# Fitting a nanobody to ribosomal protein L15

The target, from 50S ribosomal protein L15 of Betaproteobacteria: MTRERNFEVRLTELERLPIDEIDLLALQAAGVVPGAALAAKVILSGAITRKVTLRGVGATKGARAAIEAAGGSVTE

The starting nanobody: QVQLQESGGGLVQSGGSLRLSCAASRNDIRDLAVGWYRQAPGNQRELVASIAIDGRTAYVDSVKGRFTISRDIAENTVYLQMNSLNPEDTAVYYCKGVYIEGDRSYHYWGKGTQVTVSS

This is the structural model for those sequences.
């Protein structure tokens, strides 16, 4: 909680974003994580139905499967 | 098309300092989230420091207190001041910018600048 630098991002939050290529700087630019964030990881919370490409942003096993099922990809 | 051009790399002895520059063309630097990344041989490229659109900065623990990211609006340039360098800081340093417009994100990488720290 205090001075947290690693942020969890829900699939619902990705679904709401109007952008398709997503890395840490993009999440900061979109306001999904604070400017002080050093890392982000997408967790299986909510759903994603649109294609997104994650680069340099982690995902739990379930979140990765959901992203890939919607036609997207996750690369480290 | 936005271009990012890094400069300021070189060879420096342990304990020394270097300042890296990332000059942006086309986009106002105030509209970019900018990060400095580094890649040592055999390793993955890793974030070192970032400056958000609103000016907030972040640093990984290994460089905190030694590195400072800043921007110069008049020169449309982001800087990375690197002090108290040690051999573990040896890497190619890249700047990256992200700009969001409507429903698209635009991602720009520089070509990199080599930093070598000798003991």
């Amino acid at each position: 909680m205090t001075r947290e630098r690693n942020f969890e991002v829900r699939l619902t939050e990705l679904e709401r974003l109007p952008i398709d290529e997503i890395d840490l700087l993009a999440l900061q630019a979109a306001g999904v994580v604070p400017g002080a964030a050093l890392a982000a990881k997408v967790i299986l919370s909510g759903a994603i139905t649109r294609k997104v490409t994650l680069r340099g942003v982690g995902a739990t096993k379930g979140a990765r499967a959901a992203i890939e099922a919607a036609g997207g990809s996750v690369t480290e | 098309q936005v271009q990012l051009q890094e400069s300021g790399g070189g060879l420096v002895q342990s304990g020394g300092s270097l300042r890296l520059s990332c000059a942006a063309s086309r986009n106002d630097i105030r509209d970019l989230a900018v990060g400095w990344y580094r890649q040592a041989p055999g390793n993955q490229r890793e974030l070192v420091a970032s400056i958000a659109i609103d000016g907030r900065t972040a640093y990984v623990d290994s460089v905190k207190g030694r590195f400072t990211i800043s921007r110069d609006i008049a020169e449309n340039t982001v800087y990375l001041q690197m002090n108290s360098l040690n051999p573990e800081d040896t890497a190619v340093y890249y700047c990256k910018g992200v700009y969001i417009e409507g429903d698209r994100s635009y991602h720009y990488w520089g070509k990199g600048t080599q930093v070598t720290v000798s003991s």

The site centres on a helical stretch of the target carrying L25, A26, A29 and A30. Target loops flank it, one with P18, I19, E21 and D23, another with G35, A36 and L38. The nanobody's CDR3 reaches the helix and the first loop, where its K96 forms a salt bridge with target D23, while CDR2 meets the second loop.

Numbering is sequential along each chain rather than by an antibody scheme, and residues belong to the binder unless assigned to the target. All structures and binding outcomes here are computer predictions, not measurements. Each trial alters the incumbent, the best design so far.

## Target L25 and its surroundings

What does G35A do in CDR1? Predicted affinity rises, and the variant becomes the incumbent. Glycine only grazes target L25, whereas alanine packs against it. The added methyl group probably covers a little more of this hydrophobic side chain.

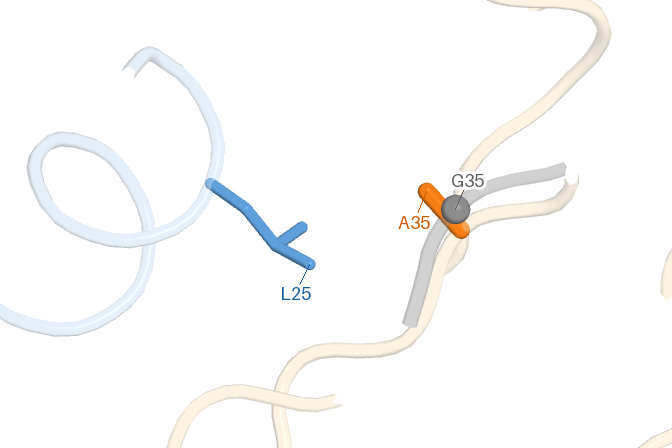
G35A beside target L25, with the old side chain in gray, the new one in orange and the target in blue. Each close-up shows one of several predicted models, with close polar atoms joined by dashes; the text counts only contacts that most of the models share.

How does CDR2 respond to R56E/A58K? The variant ranks far lower. R56 lies against target G35, near the like charge of target R3, and A58 rests on target A36 and L38. With the substitutions, no reliable binding pose emerges. Reversing the charge at 56 could ease repulsion, but losing arginine's packing or setting lysine on a nonpolar patch may cost more.

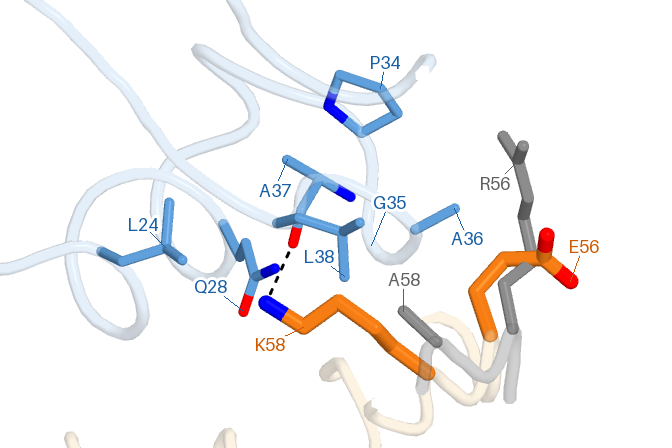
A58K and R56E with target L24, Q28, P34, G35, A36, A37 and L38.

What happens with Y59W/I100K? Predicted affinity falls sharply, and the binder's placement becomes uncertain. In CDR3, I100 nestles among target I19, A29 and A30, which offer nothing to offset a lysine's charge. That is a plausible cause, although enlarging Y59, which skims target R5 and L38, may contribute.

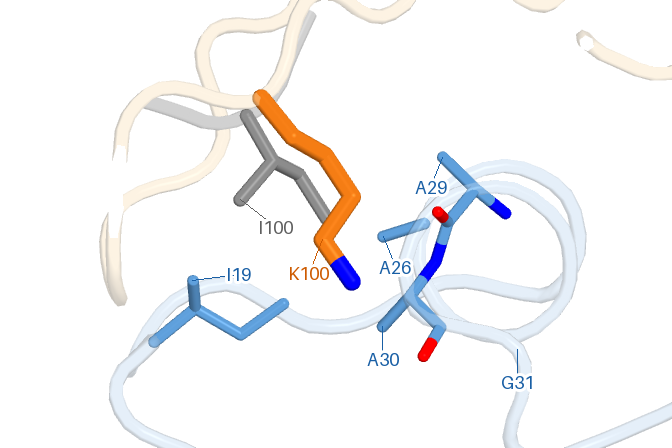
I100K overlaid on the earlier design's pose, with target I19, A26, A29, A30 and G31.

## The CDR3 edge and the CDR2 face

What comes of D103F/S105L in CDR3? This pair ranks lower. D103 sits against target P18, while S105 contacts target I19 and hydrogen-bonds to the backbone of target E21. The variant has no dependable pose. Both replacements are bulkier, and leucine lacks serine's hydroxyl, so crowding or a lost hydrogen bond could be responsible.

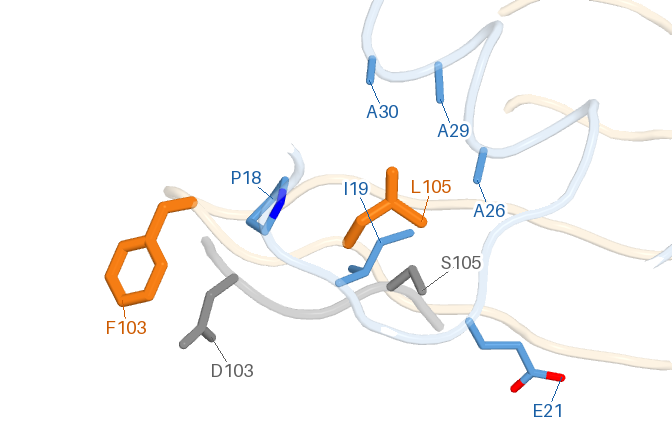
S105L and D103F with target P18, I19, E21, A26, A29 and A30.

How does S50R/R104G fare? Predicted affinity is much lower, with no settled pose. Both original residues make only light contact: S50 with target Q28, G35 and A37, and R104 with target P18 and I19. Arginine may be too large for position 50, or glycine may loosen CDR3.

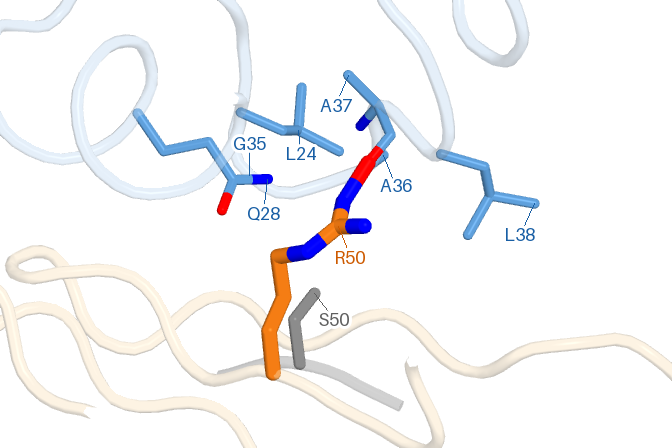
S50R with target L24, Q28, G35, A36, A37 and L38.

And I53V/Y59F/G97K? It ranks far lower and cannot be placed with confidence. The CDR2 substitutions are conservative, trimming I53 where it meets target A29 and removing the hydroxyl of Y59. The drastic one is in CDR3, where G97, just within reach of target L25, gains a long charged side chain. That lysine is the natural suspect, though it is not tested alone.

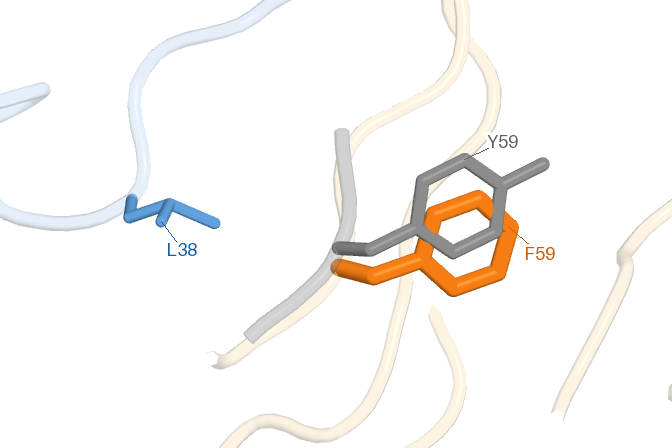
Y59F beside target L38.

What do the two methionines of R104M/S105M bring? Predicted affinity falls, and the pose is left in doubt. R104 only brushes the target, but S105 bonds to the backbone of target E21. A long nonpolar side chain may be a poor match for that close, polar approach, although the lost charge at 104 could also matter.

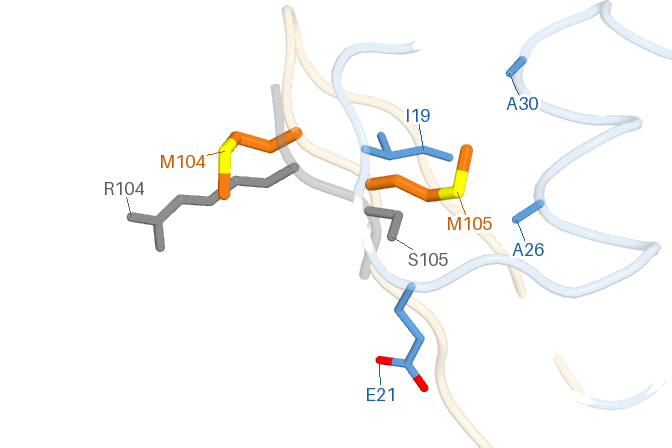
S105M and R104M overlaid on the earlier design's pose, with target I19, E21, A26 and A30.

## Around the target's P18 loop

Where does V34M/S105G land? It ranks higher, and both substitutions carry forward. G105 gives up serine's contacts with target I19 and E21 and forms a backbone-to-backbone hydrogen bond with target P18. In CDR1, M34 grazes target L25 just as valine does.

Other contacts shift too. V98 gains target A29, I100 trades target I19 for P18, and H107 picks up target I19. In the framework, L47 leaves target L38 and D61 loses its salt bridge to target R5. Glycine's flexibility may let CDR3 settle differently, but its effect cannot be separated from that of M34.

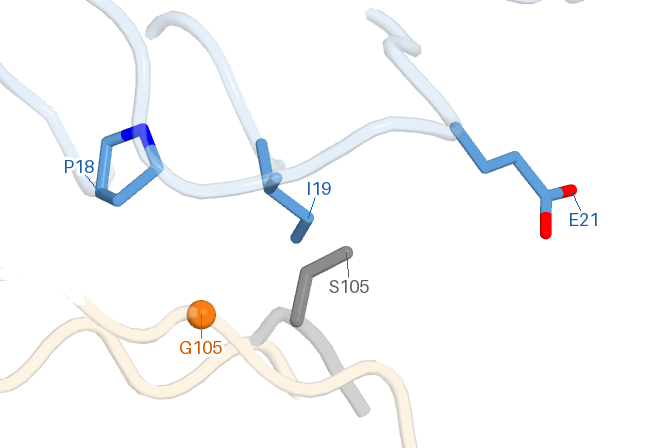
S105G with target P18, I19 and E21.

Does Y99F make a difference? Predicted affinity is essentially unchanged, so the incumbent keeps its tyrosine. Neither ring at this CDR3 position holds a steady contact with the target, which suggests the hydroxyl matters little.

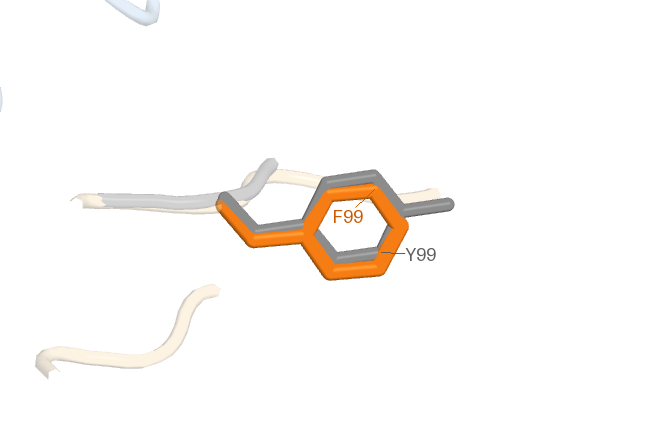
Y99F, with no target residue close enough to be drawn.

What follows from Y59S/G102D/G105D? Predicted affinity falls steeply, leaving no trustworthy pose. Y59 and G102 lightly touch target L38 and P18 respectively, and G105 holds the backbone bond to target P18. Aspartates would restrict the loop and bring negative charge toward target D20 and E21. Either effect could hurt, as could losing the ring at 59.

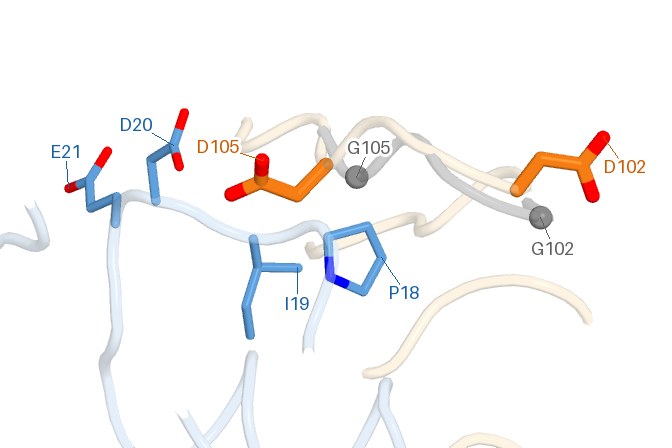
G105D and G102D with target P18, I19, D20 and E21.

## Facing the target helix

How does S50D/G97S compare? It ranks lower. D50 replaces serine's glancing contacts with a hydrogen bond to target Q28, and S97 skims target L25 as glycine does. These contacts do not explain the drop. One possibility is that stripping water from aspartate costs more than the new bond repays.

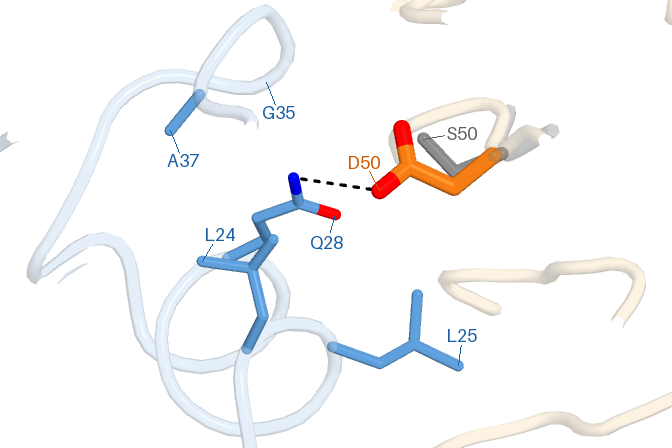
S50D with target L24, L25, Q28, G35 and A37.

What about A33Q/V98F? Predicted affinity is far lower. A33 in CDR1 presses on target L25 and A29, and V98 in CDR3 covers target L25, A26 and A29. The variant finds no convincing pose. Small side chains let the helix come close here, and either larger replacement could push it away.

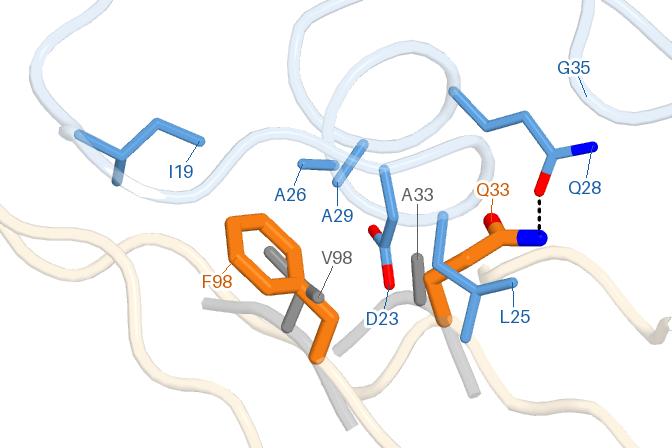
V98F and A33Q with target I19, D23, L25, A26, Q28, A29 and G35.

What is the effect of V98S/G102D? The design ranks far lower, and its placement is uncertain. Serine offers the helix less hydrophobic surface than valine, which may weaken the packing. Aspartate also replaces a flexible glycine near target P18, so the cause remains ambiguous.

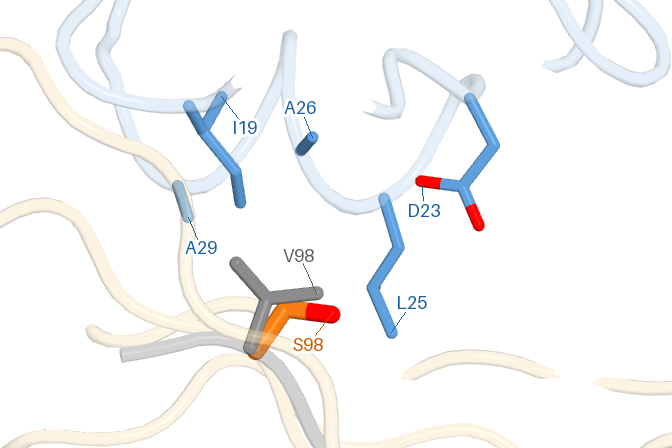
V98S overlaid on the earlier design's pose, with target I19, D23, L25, A26 and A29.

## Across the three CDRs

How does A58Y/G105S/H107Q turn out? Predicted affinity falls a long way, and no clear pose remains. Three sets of contacts are at stake: A58 on target A36 and L38, G105 bonded to target P18, and H107, which lies against target I19 and E21 and bonds to the latter's backbone. Serine might disturb the CDR3 shape that glycine allows, but this trial cannot assign the loss.

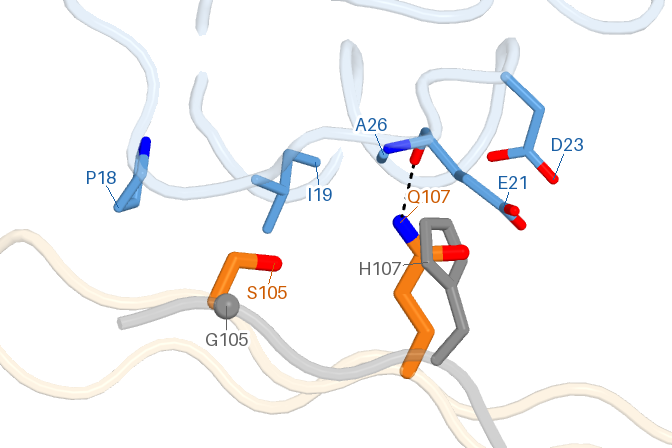
H107Q and G105S with target P18, I19, E21, D23 and A26.

What does A33L/G102N do? It ranks far lower, without a reliable pose. Leucine matches the nonpolar character of target L25 and A29 but, like glutamine, may be too big for alanine's place. Replacing G102 near target P18 could also strain the CDR3 turn.

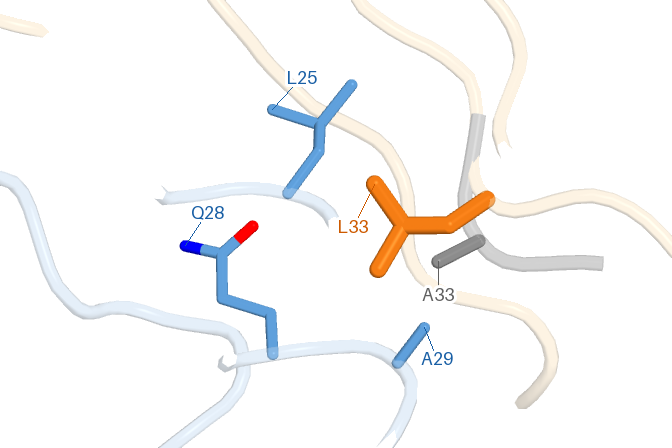
A33L with target L25, Q28 and A29.

And A58F/G105S? Predicted affinity is much lower, and the binding geometry is unresolved. The pair puts a ring where alanine meets target A36 and L38, and a side chain on the glycine that bonds to target P18. An aromatic 58 again arrives together with S105, so their effects stay entangled.

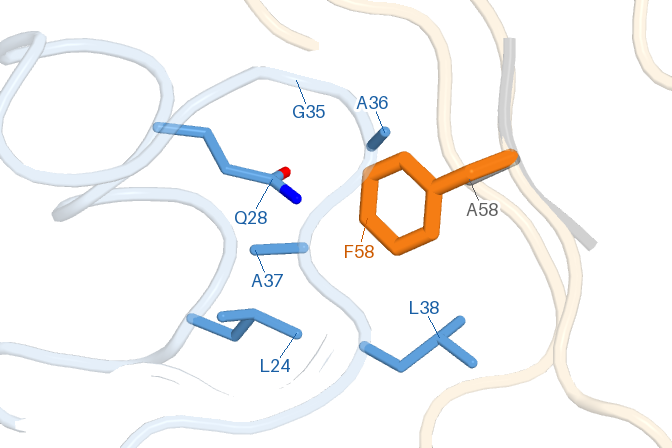
A58F with target L24, Q28, G35, A36, A37 and L38.

What comes of A35G/A58Y/H107N? Predicted affinity rises, and all three enter the incumbent, undoing the earlier G35A. Y58 rests on target G35 and A36 instead of A36 and L38. N107 keeps histidine's contact with target I19 and its bond to the backbone of target E21, but no longer packs against that glutamate.

Binder G35 again only grazes target L25, while framework Y37 now packs against that leucine and hydrogen-bonds to its backbone and to target D23. A33 loses target L25, and A52 loses target G35. Removing the methyl may make room for Y37 in this setting, though no substitution is isolated. Since tyrosine can fit at 58, G105S becomes a stronger suspect in the two earlier trials containing it.

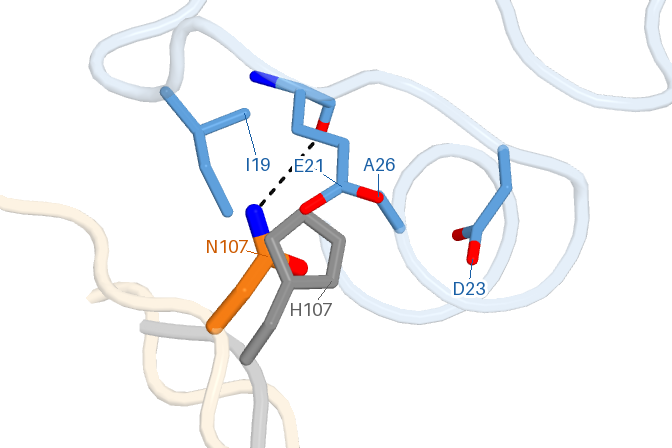
H107N with target I19, E21, D23 and A26.

How does V98I/G102R/Y106F fare? It ranks lower. I98 keeps valine's helix contacts and adds target I19, and N107 gains packing against target E21. Positions 102 and 106 still just brush target P18 and I19 respectively. The added contacts do not account for the decline, which might reflect crowding at 98 or lost flexibility at 102.

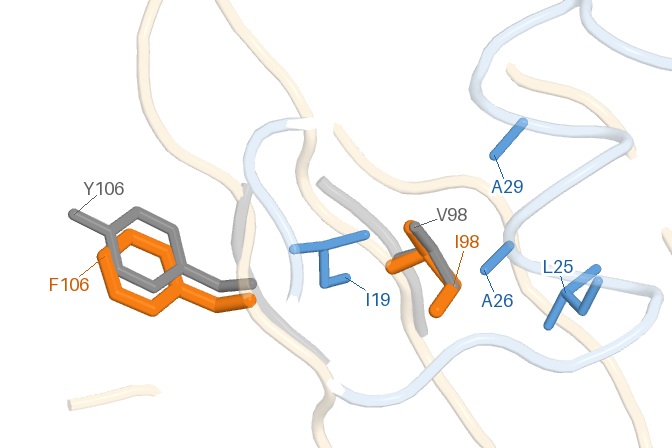
V98I and Y106F with target I19, L25, A26 and A29.

What happens with D28I/I53V? Predicted affinity is higher, and both are kept. By now neither position 28 in CDR1 nor 53 in CDR2 has a steady target contact, with the old or the new side chain. Framework K64 no longer sits near the like charge of target R5, which may help, but direct contacts offer no explanation.

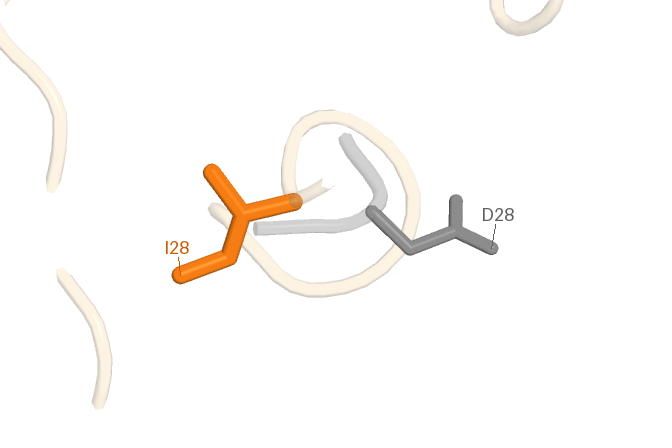
D28I, with no target residue near enough to be drawn.

## The whole interface

That variant is the best design overall: QVQLQESGGGLVQSGGSLRLSCAASRNIIRDLAMGWYRQAPGNQRELVASIAVDGRTYYVDSVKGRFTISRDIAENTVYLQMNSLNPEDTAVYYCKGVYIEGDRGYNYWGKGTQVTVSS

It carries D28I/V34M/I53V/A58Y/S105G/H107N, ranks far higher than the start and has a confidently predicted interface.

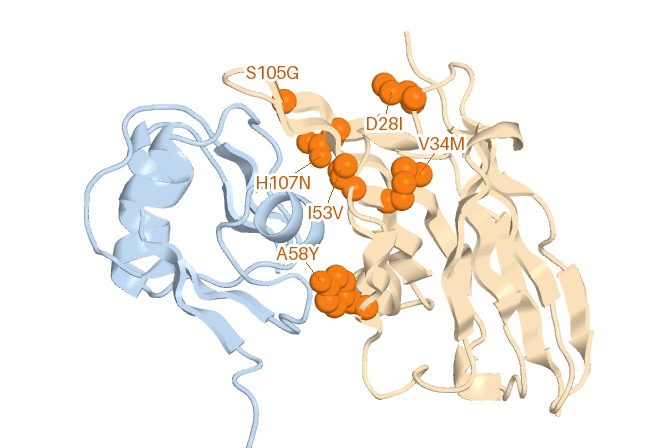
The final complex, with the target in pale blue, the binder in pale orange and side chains that differ from the start as orange spheres.

## What this target wants from a binder

Against the target helix, the predictions favor nonpolar side chains of fitting size: alanine at 33, valine at 98 and isoleucine at 100. Beside them, the positive charge of K96 and the hydroxyl of Y37 engage target D23, and both residues pack against target L25.

Along the target's P18 loop, they favor hydrogen bonds to the backbone, made by glycine at 105 and a polar residue such as asparagine at 107. Over target G35 and A36, tyrosine suits position 58, at least alongside binder G35, G105 and N107. The framework contributes as well: L47 covers target L24 and L25, V60 meets target L38, Q44 bonds to the backbone of target E76, and D61 again pairs with target R5.

The predictions argue against bulk at 33, a larger or polar residue at 98, charge at 50, 97 or 100, and replacing the glycines at 102 and 105. Each of these warnings comes from combined substitutions, so it is a guide rather than a proven cause.